# Nanobody design against the Legionella Lgt1 glycosyltransferase domain-containing protein

Target, the Lgt1 glycosyltransferase domain-containing protein from Legionella (possibly one domain of it): MTYNFNPHRHVKIWLSKDKDSFLNLENRVRLVKMRDDNPEDEITFIYDSSLLSARAQLELQTFCKQYGIIAKDVRTEIIPFCATDNQQTLIALYEDEIGNLDTGGNLAAASDILRWLKPVYDSGIYSDFDI

Starting nanobody, numbered sequentially along the chain: QVQLVESGGGLVQAGGSLRLSCAASGFTTPPRYLWWYRQAPGKEREWVAAIDLKLDLIWYADSVKGRFTISRDNAKNTVYLQMNSLKPEDTAVYYCNVLEILGGGNFNKYWGQGTQVTVSA

Here is the predicted structure of the unmutated complex.
């Protein structure tokens, strides 16, 4: 049996509460530093396009291209590949969190739910944006 | 009372076309996702096509891409599956499955009773 652990593949997840900014400046700096410190590694940035304006999506794509970061949209790269009963349950909980931000929904909780989806954990080893 | 009713199945020759309907009623909140599944005798149920009804995003299993198309009629609360270039391998009972998101950590999943599609050689 083969376990496919790869310490050179990294996953970052950010669900923006500001439709006009795909990632705050502090975390953009952290992501660039991660790229600079790991020039040969694969870095995947997971986001949800439904939370972003068209301009913010363009800035995200430009930023990721500039630094060789793989951008994966929850809407086109994650959810379409999640059709099992358990995955549908996680999708329902995810949508509930992002759809109810002013009444108890939580983007950090939504991000944690995404980590349970196979297309997310197959992209690499997750780590927070902390210093 | 929530109901999902599939219709439009039947017998068709290979290369033919059918249009399936999934009519939804009794929902207090609009459904969010609708999946089409199929199950052939003695086989596991497999996913065929899906739509996010809020964002109008549609995706298909590889085995049906280019042959099957989802469309919808919001006034009738109905989703359609247009099936072209049908093959004997498409023979199955076709089901629609709906995910309703209620909020507060609550959701419901519903299945229709299915509609038979038989494709003869």
């Amino acid at each position: 049996m083969t376990y496919n652990f790869n310490p050179h593949r990294h996953v970052k997840i950010w669900l923006s509460k500001d439709k006009d900014s795909f990632l705050n400046l502090e975390n953009r700096v952290r992501l660039v530093k991660m790229r600079d410190d790991n020039p040969e590694d694969e870095i995947t940035f997971i986001y949800d396009s439904s939370l972003l304006s068209a301009r913010a999506q363009l800035e995200l794509q430009t930023f990721c291209k500039q630094y060789g970061i793989i951008a994966k949209d929850v809407r086109t790269e994650i959810i379409p590949f999640c059709a099992t009963d358990n995955q549908q349950t996680l999708i329902a909980l995810y949508e509930d969190e992002i759809g109810n931000l002013d009444t108890g929904g939580n983007l950090a909780a939504a991000s944690d739910i995404l980590r349970w989806l196979k297309p997310v954990y197959d992209s690499g080893i997750y780590s927070d944006f902390d210093i | 009372q929530v109901q999902l009713v599939e219709s439009g199945g039947g017998l068709v020759q290979a290369g033919g076309s059918l249009r399936l309907s999934c009519a939804a009623s009794g929902f207090t909140t609009p459904p969010r996702y609708l999946w089409w599944y199929r199950q052939a005798p003695g086989k596991e149920r497999e996913w065929v096509a899906a739509i996010d009804l809020k964002l109008d995003l549609i995706w298909y299993a590889d085995s049906v891409k280019g042959r099957f198309t989802i469309s919808r009629d919001n006034a009738k609360n109905t989703v359609y599956l247009q099936m072209n270039s049908l093959k004997p391998e498409d023979t199955a009972v076709y089901y629609c499955n709906v995910l309703e998101i209620l909020g507060g950590g609550n959701f419901n999943k519903y299945w229709g009773q299915g509609t038979q599609v038989t494709v003869s050689a």

Every structure and binding outcome here is a prediction from a modelled interface, not a measurement.

## Step 1: W35L and N97Y

With W35L in CDR1 and N97Y in CDR3, the nanobody is predicted to bind far more weakly than the starting design, which remains the incumbent. Both original residues engage target Gln88, Trp35 by packing and Asn97 through a hydrogen bond. The variant has no reliable pose. A smaller leucine may loosen the packing while tyrosine crowds the glutamine, but their effects cannot be separated.

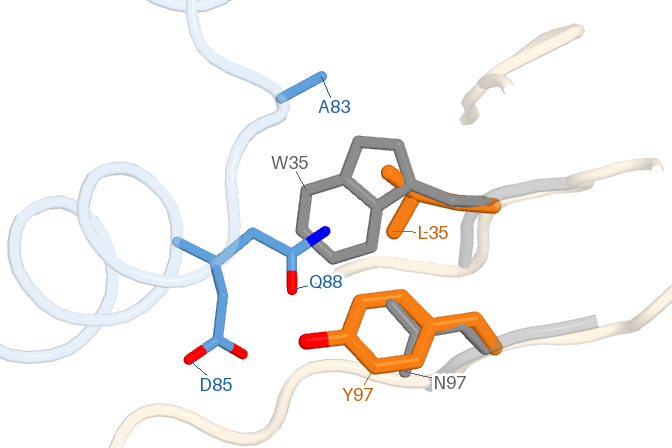
W35L and N97Y laid onto the incumbent's pose, with old side chains gray, new ones orange, and target Ala83, Asp85 and Gln88 blue. Each close-up shows one of several predicted models, with close polar atoms joined by dashes; some don't hold up in repeat predictions, and the text doesn't count them.

## Step 2: F107L

The CDR3 mutation F107L reduces predicted binding and is dropped. Phe107 rests against Thr89 and Ala92 on a target helix, whereas the leucine variant cannot be placed with confidence. Leucine is also hydrophobic, so the ring's size or flat shape probably matters for covering these small side chains.

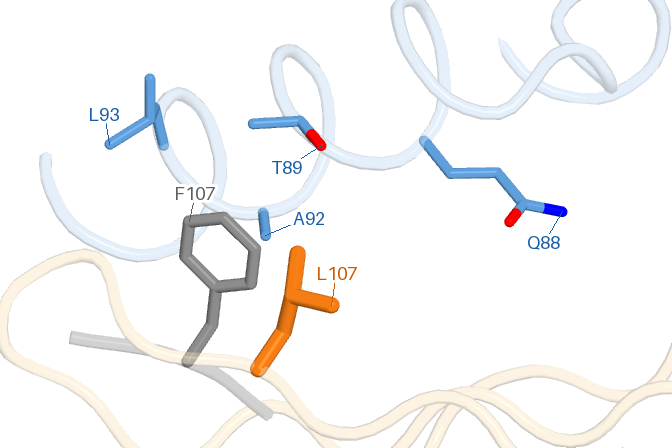
F107L beside target Gln88, Thr89, Ala92 and Leu93.

## Step 3: I101L and G105L

Together, I101L and G105L in CDR3 come out behind in the prediction, leaving the incumbent in place. Ile101 packs against target Ala92 and Glu95, and the Gly105 backbone hydrogen-bonds to target Asp96. The variant's pose is uncertain. Different branching at 101 could spoil the fit, or losing glycine at 105 could restrict the loop.

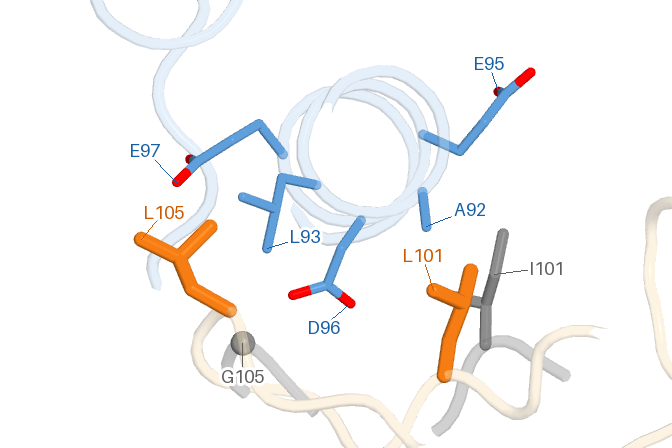
I101L and G105L near target Ala92, Glu95 and Asp96.

## Step 4: E100A and L102G

The variant carrying E100A and L102G in CDR3 is predicted to bind more tightly and becomes the incumbent. Neither position holds a steady target contact before or after, although binder Lys109 gains packing against target Thr89. Removing a negative charge may suit this acidic surface, and glycine may let the loop settle differently. Both ideas are inferences, and neither mutation can take the credit alone.

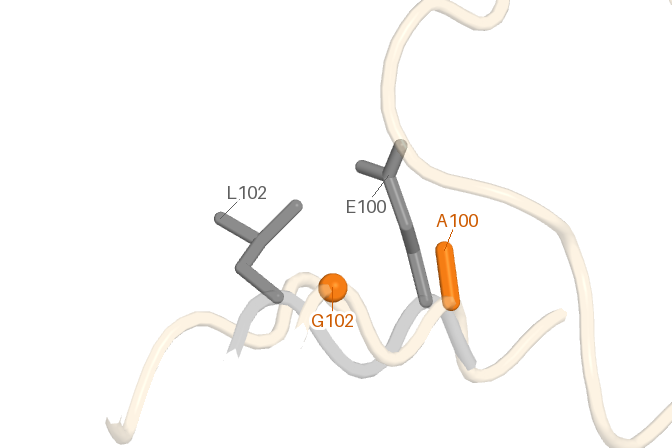
E100A and L102G, with no target residue near enough to draw.

## Step 5: G103K

Predicted binding is essentially unchanged by G103K in CDR3, so the incumbent keeps its glycine. Gly103 only grazes target Asp96 and Asn100, and lysine likewise just brushes Asp96. A positive charge near an aspartate could form a salt bridge, but none appears in the model.

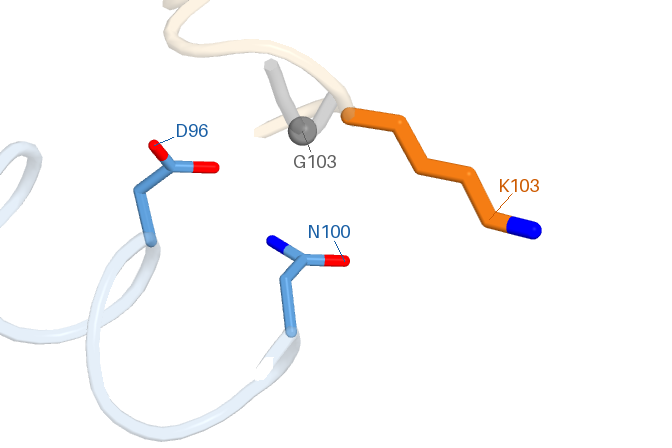
G103K next to target Asp96 and Asn100.

## Step 6: D52T

For D52T in CDR2, the predicted effect is strongly negative, and the mutation is discarded. Asp52 forms a salt bridge with target Arg75 in the starting design but makes only marginal contact with it in the incumbent. Threonine yields no dependable pose. So slight a contact does not explain the loss, though the aspartate may offset nearby positive charge or help shape CDR2.

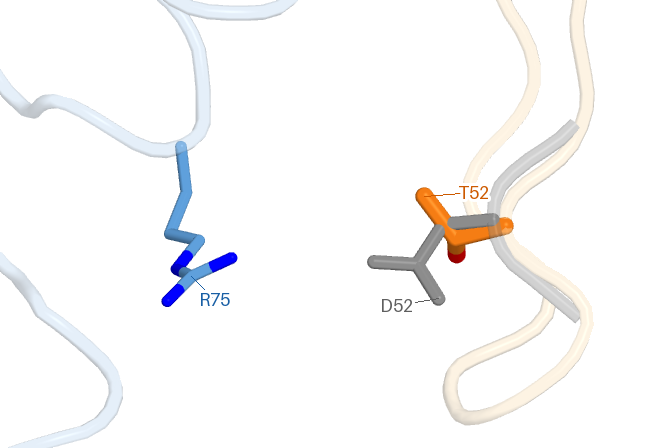
D52T laid onto the incumbent's pose beside target Arg75.

## Step 7: Y33E and G104S

Combining Y33E in CDR1 with G104S in CDR3 gives a design that scores far below the incumbent. Tyr33 hydrogen-bonds to target Arg75 and Glu95 and packs against Ile79 and Ile91, while the binder's Gly104 backbone bonds to target Asp96. The variant finds no convincing placement. Glutamate plausibly forfeits the ring's packing and repels Glu95, and serine may also constrain the loop. Neither is kept.

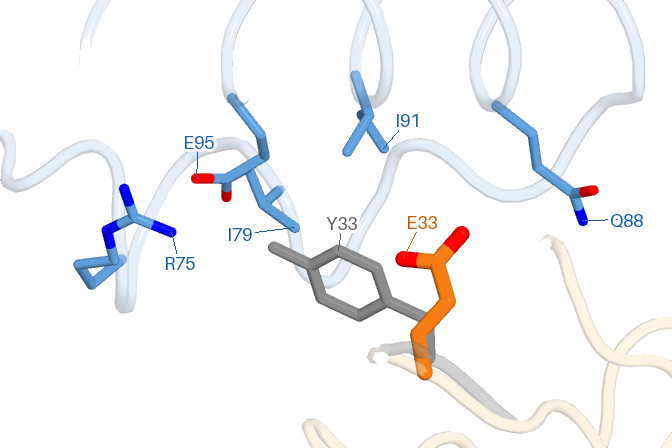
Y33E laid onto the incumbent's pose among target Arg75, Ile79, Gln88, Ile91 and Glu95.

## Step 8: N97D and I101S

N97D and I101S, both in CDR3, greatly reduce predicted binding, and the incumbent stands. Asn97 hydrogen-bonds to target Gln88, and Ile101 lies against target Ala92 and Glu95. The new contacts cannot be modelled reliably. Aspartate may put a poorly compensated charge in the interface, and serine offers little hydrophobic surface, so either could be responsible.

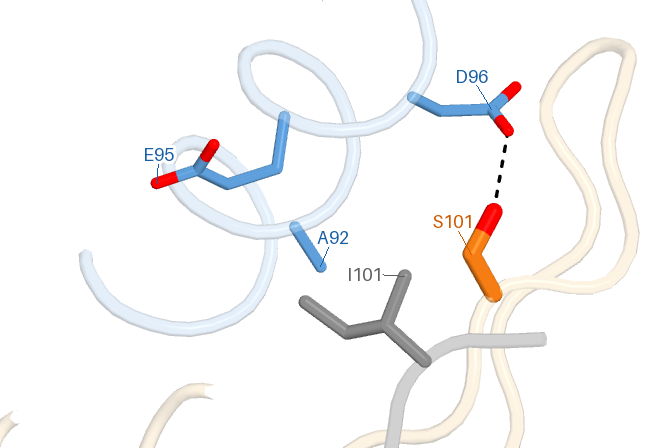
I101S near target Ala92, Glu95 and Asp96.

## Step 9: Y33R

On its own, Y33R in CDR1 comes out far behind in the prediction and is set aside. Tyrosine's hydrogen bonds to target Arg75 and Glu95, and its packing against Ile79 and Ile91, give way to an unresolved pose. Arginine could in principle pair with Glu95, but it probably repels Arg75 and covers the isoleucines less well than a ring does.

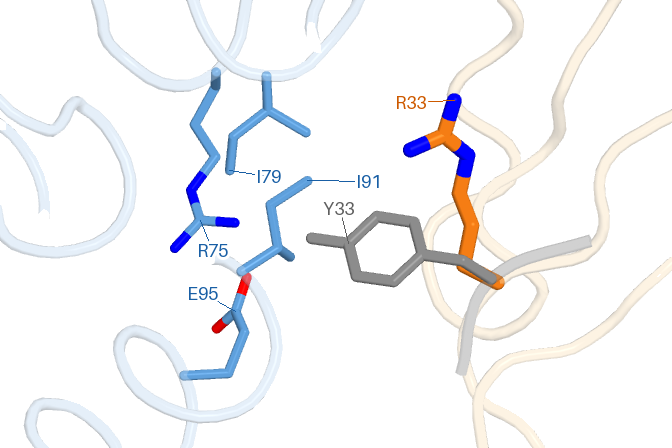
Y33R laid onto the incumbent's pose, with target Arg75, Ile79, Ile91 and Glu95.

## Step 10: I101V and F107A

With I101V and F107A in CDR3, the design is predicted to bind much more weakly, and neither mutation carries forward. Ile101 and Phe107 both cover target Ala92, also reaching Glu95 and Thr89 respectively. Shrinking both leaves no trustworthy pose, presumably because too little surface meets the helix. Step 2 makes the missing ring a likely contributor, but valine's share is unknown.

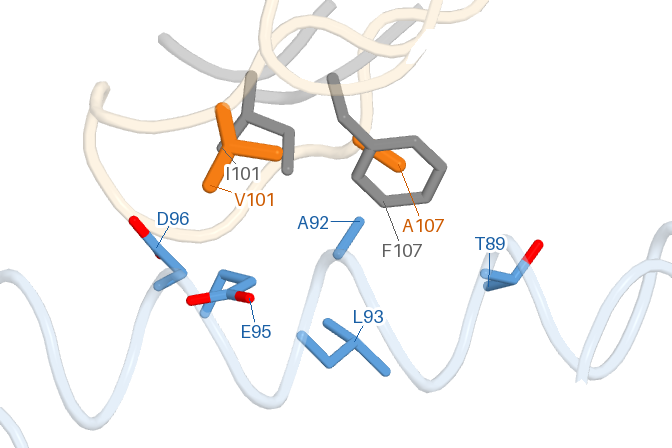
I101V and F107A beside target Thr89, Ala92, Leu93, Glu95 and Asp96.

## Step 11: L99R and F107L

The CDR3 pair L99R and F107L scores far below the incumbent and is rejected. Leu99 packs against target Gln88 and Ala92, next to the patch on Thr89 and Ala92 covered by the binder's Phe107. The variant's placement is again uncertain. F107L alone costs less in step 2, which suggests that a long, charged residue at 99 adds to the damage, although that comparison uses an earlier incumbent.

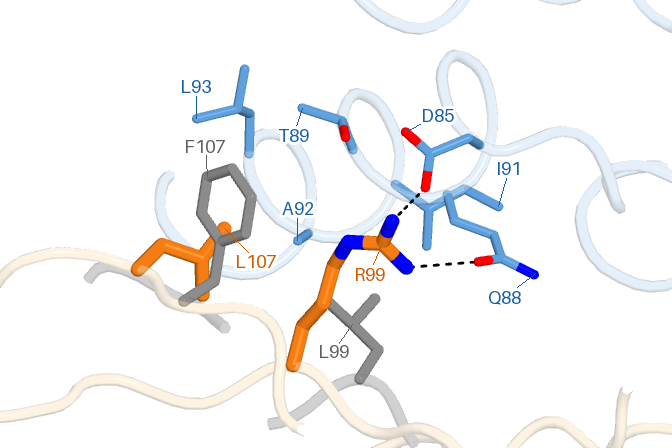
L99R and F107L near target Gln88, Thr89, Ile91 and Ala92.

## Step 12: Y33I

Y33I in CDR1 has a large negative predicted effect, so tyrosine stays. Isoleucine might seem suited to target Ile79 and Ile91, but it is shorter and cannot replace the hydrogen bonds to Arg75 and Glu95. No reliable complex emerges. Along with the glutamate and arginine variants, this suggests that the site favors an aromatic ring with a polar tip.

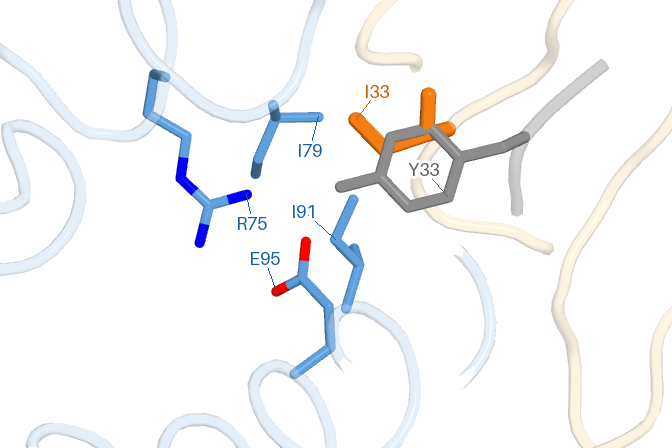
Y33I laid onto the incumbent's pose near target Arg75, Ile79, Ile91 and Glu95.

## Step 13: L55W and F107Y

L55W in CDR2 and F107Y in CDR3 together reduce predicted binding and are not retained. Leu55 leans on target Arg75, whereas tryptophan contacts target Ser50 instead. Tyr107 preserves the packing against target Thr89 and Ala92. Elsewhere, binder Tyr37 and Leu99 gain packing against target Ala83 and Ile91 respectively, so added contacts do not guarantee a better prediction. The cost may lie in leaving Arg75 or in accommodating the new hydroxyl.

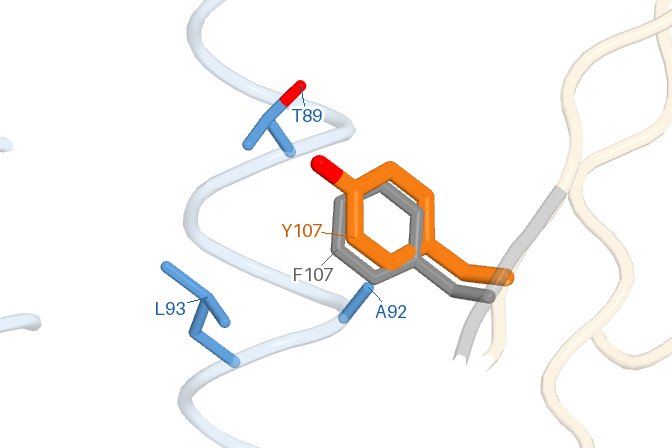
F107Y beside target Thr89, Ala92 and Leu93.

## Step 14: L53F and K109R

L53F in CDR2 and K109R in CDR3 come out ahead in the prediction, and both join the incumbent. Position 53 has no steady target contact with either side chain. Arg109 keeps lysine's salt bridge to target Asp85 and its packing against Asp85 and Gln88, but gives up the Thr89 contacts and the hydrogen bond to the Asp85 backbone.

The pose also shifts. Binder Arg32 loses its salt bridge to target Glu95 and packs against Arg75. Binder Tyr33 moves its Arg75 hydrogen bond to that residue's backbone and trades packing against target Ile91 for Pro80. The gain may come from this reseating, which cannot be assigned to either mutation.

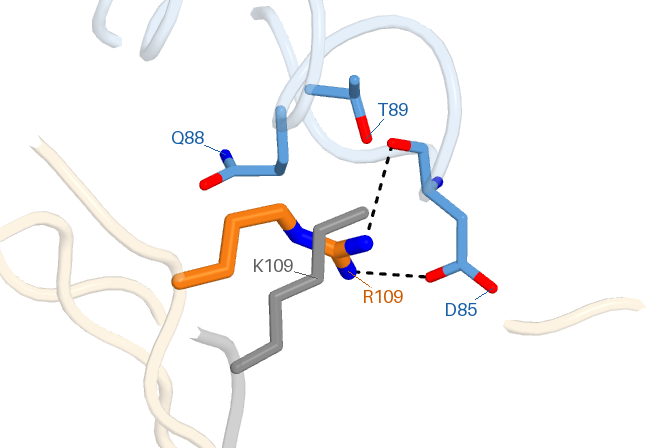
K109R next to target Asp85, Gln88 and Thr89.

## Step 15: N108G

With N108G in CDR3, predicted binding is improved, and this variant becomes the incumbent. Neither asparagine nor glycine contacts the target steadily, while binder Leu57 gains packing against target Thr76. The contacts offer no direct explanation, though a flexible backbone between Phe107 and Arg109 may help these binder residues seat.

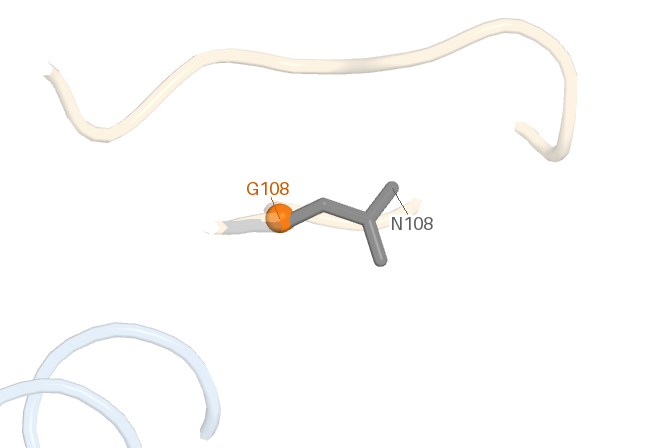
N108G, with no target residue near enough to draw.

## Final design

The best design carries L53F, E100A, L102G, N108G and K109R. Its interface is modelled with confidence, and it is predicted to bind far more tightly than the start.

Final sequence: QVQLVESGGGLVQAGGSLRLSCAASGFTTPPRYLWWYRQAPGKEREWVAAIDFKLDLIWYADSVKGRFTISRDNAKNTVYLQMNSLKPEDTAVYYCNVLAIGGGGNFGRYWGQGTQVTVSA

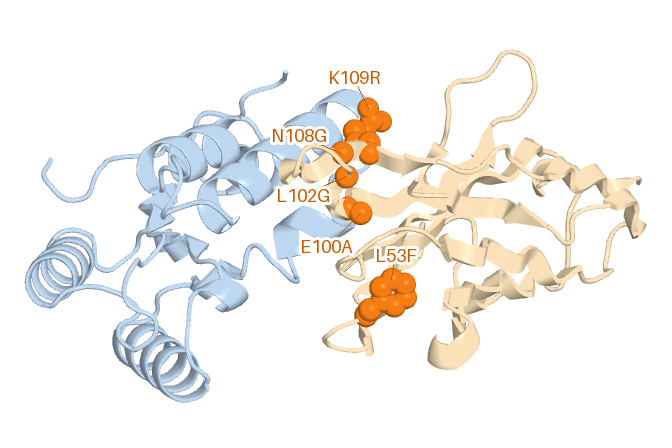
The whole final complex, with the target pale blue, the binder pale orange and side chains that differ from the start as orange spheres.

## What this target wants from a binder

The predictions favor aromatic and hydrophobic side chains across the target's helices. The clearest cases are binder Tyr33, which ends up against target Arg75, Ile79 and Pro80, and binder Phe107, against target Ala92, Glu95 and Asp96. Binder Trp35 and Leu99 pack around target Gln88, to which the binder's neutral Tyr37 and Asn97 hydrogen-bond, though positions 35, 97 and 99 are tested only in paired mutations. Binder Trp47 and Trp59 cover target Phe81 and its neighbors but, like Tyr37, are untested.

Among charged residues, the favored design keeps Asp52 and presents Arg109 and framework Arg45 to target Asp85. Every predicted gain includes a position without steady target contact, and the best design has small residues at CDR3 positions 100, 102 and 108. The predictions argue against replacing Tyr33, Asp52 or Phe107 and, less certainly, against adding charge at 97 or 99 or trimming Trp35 or Ile101.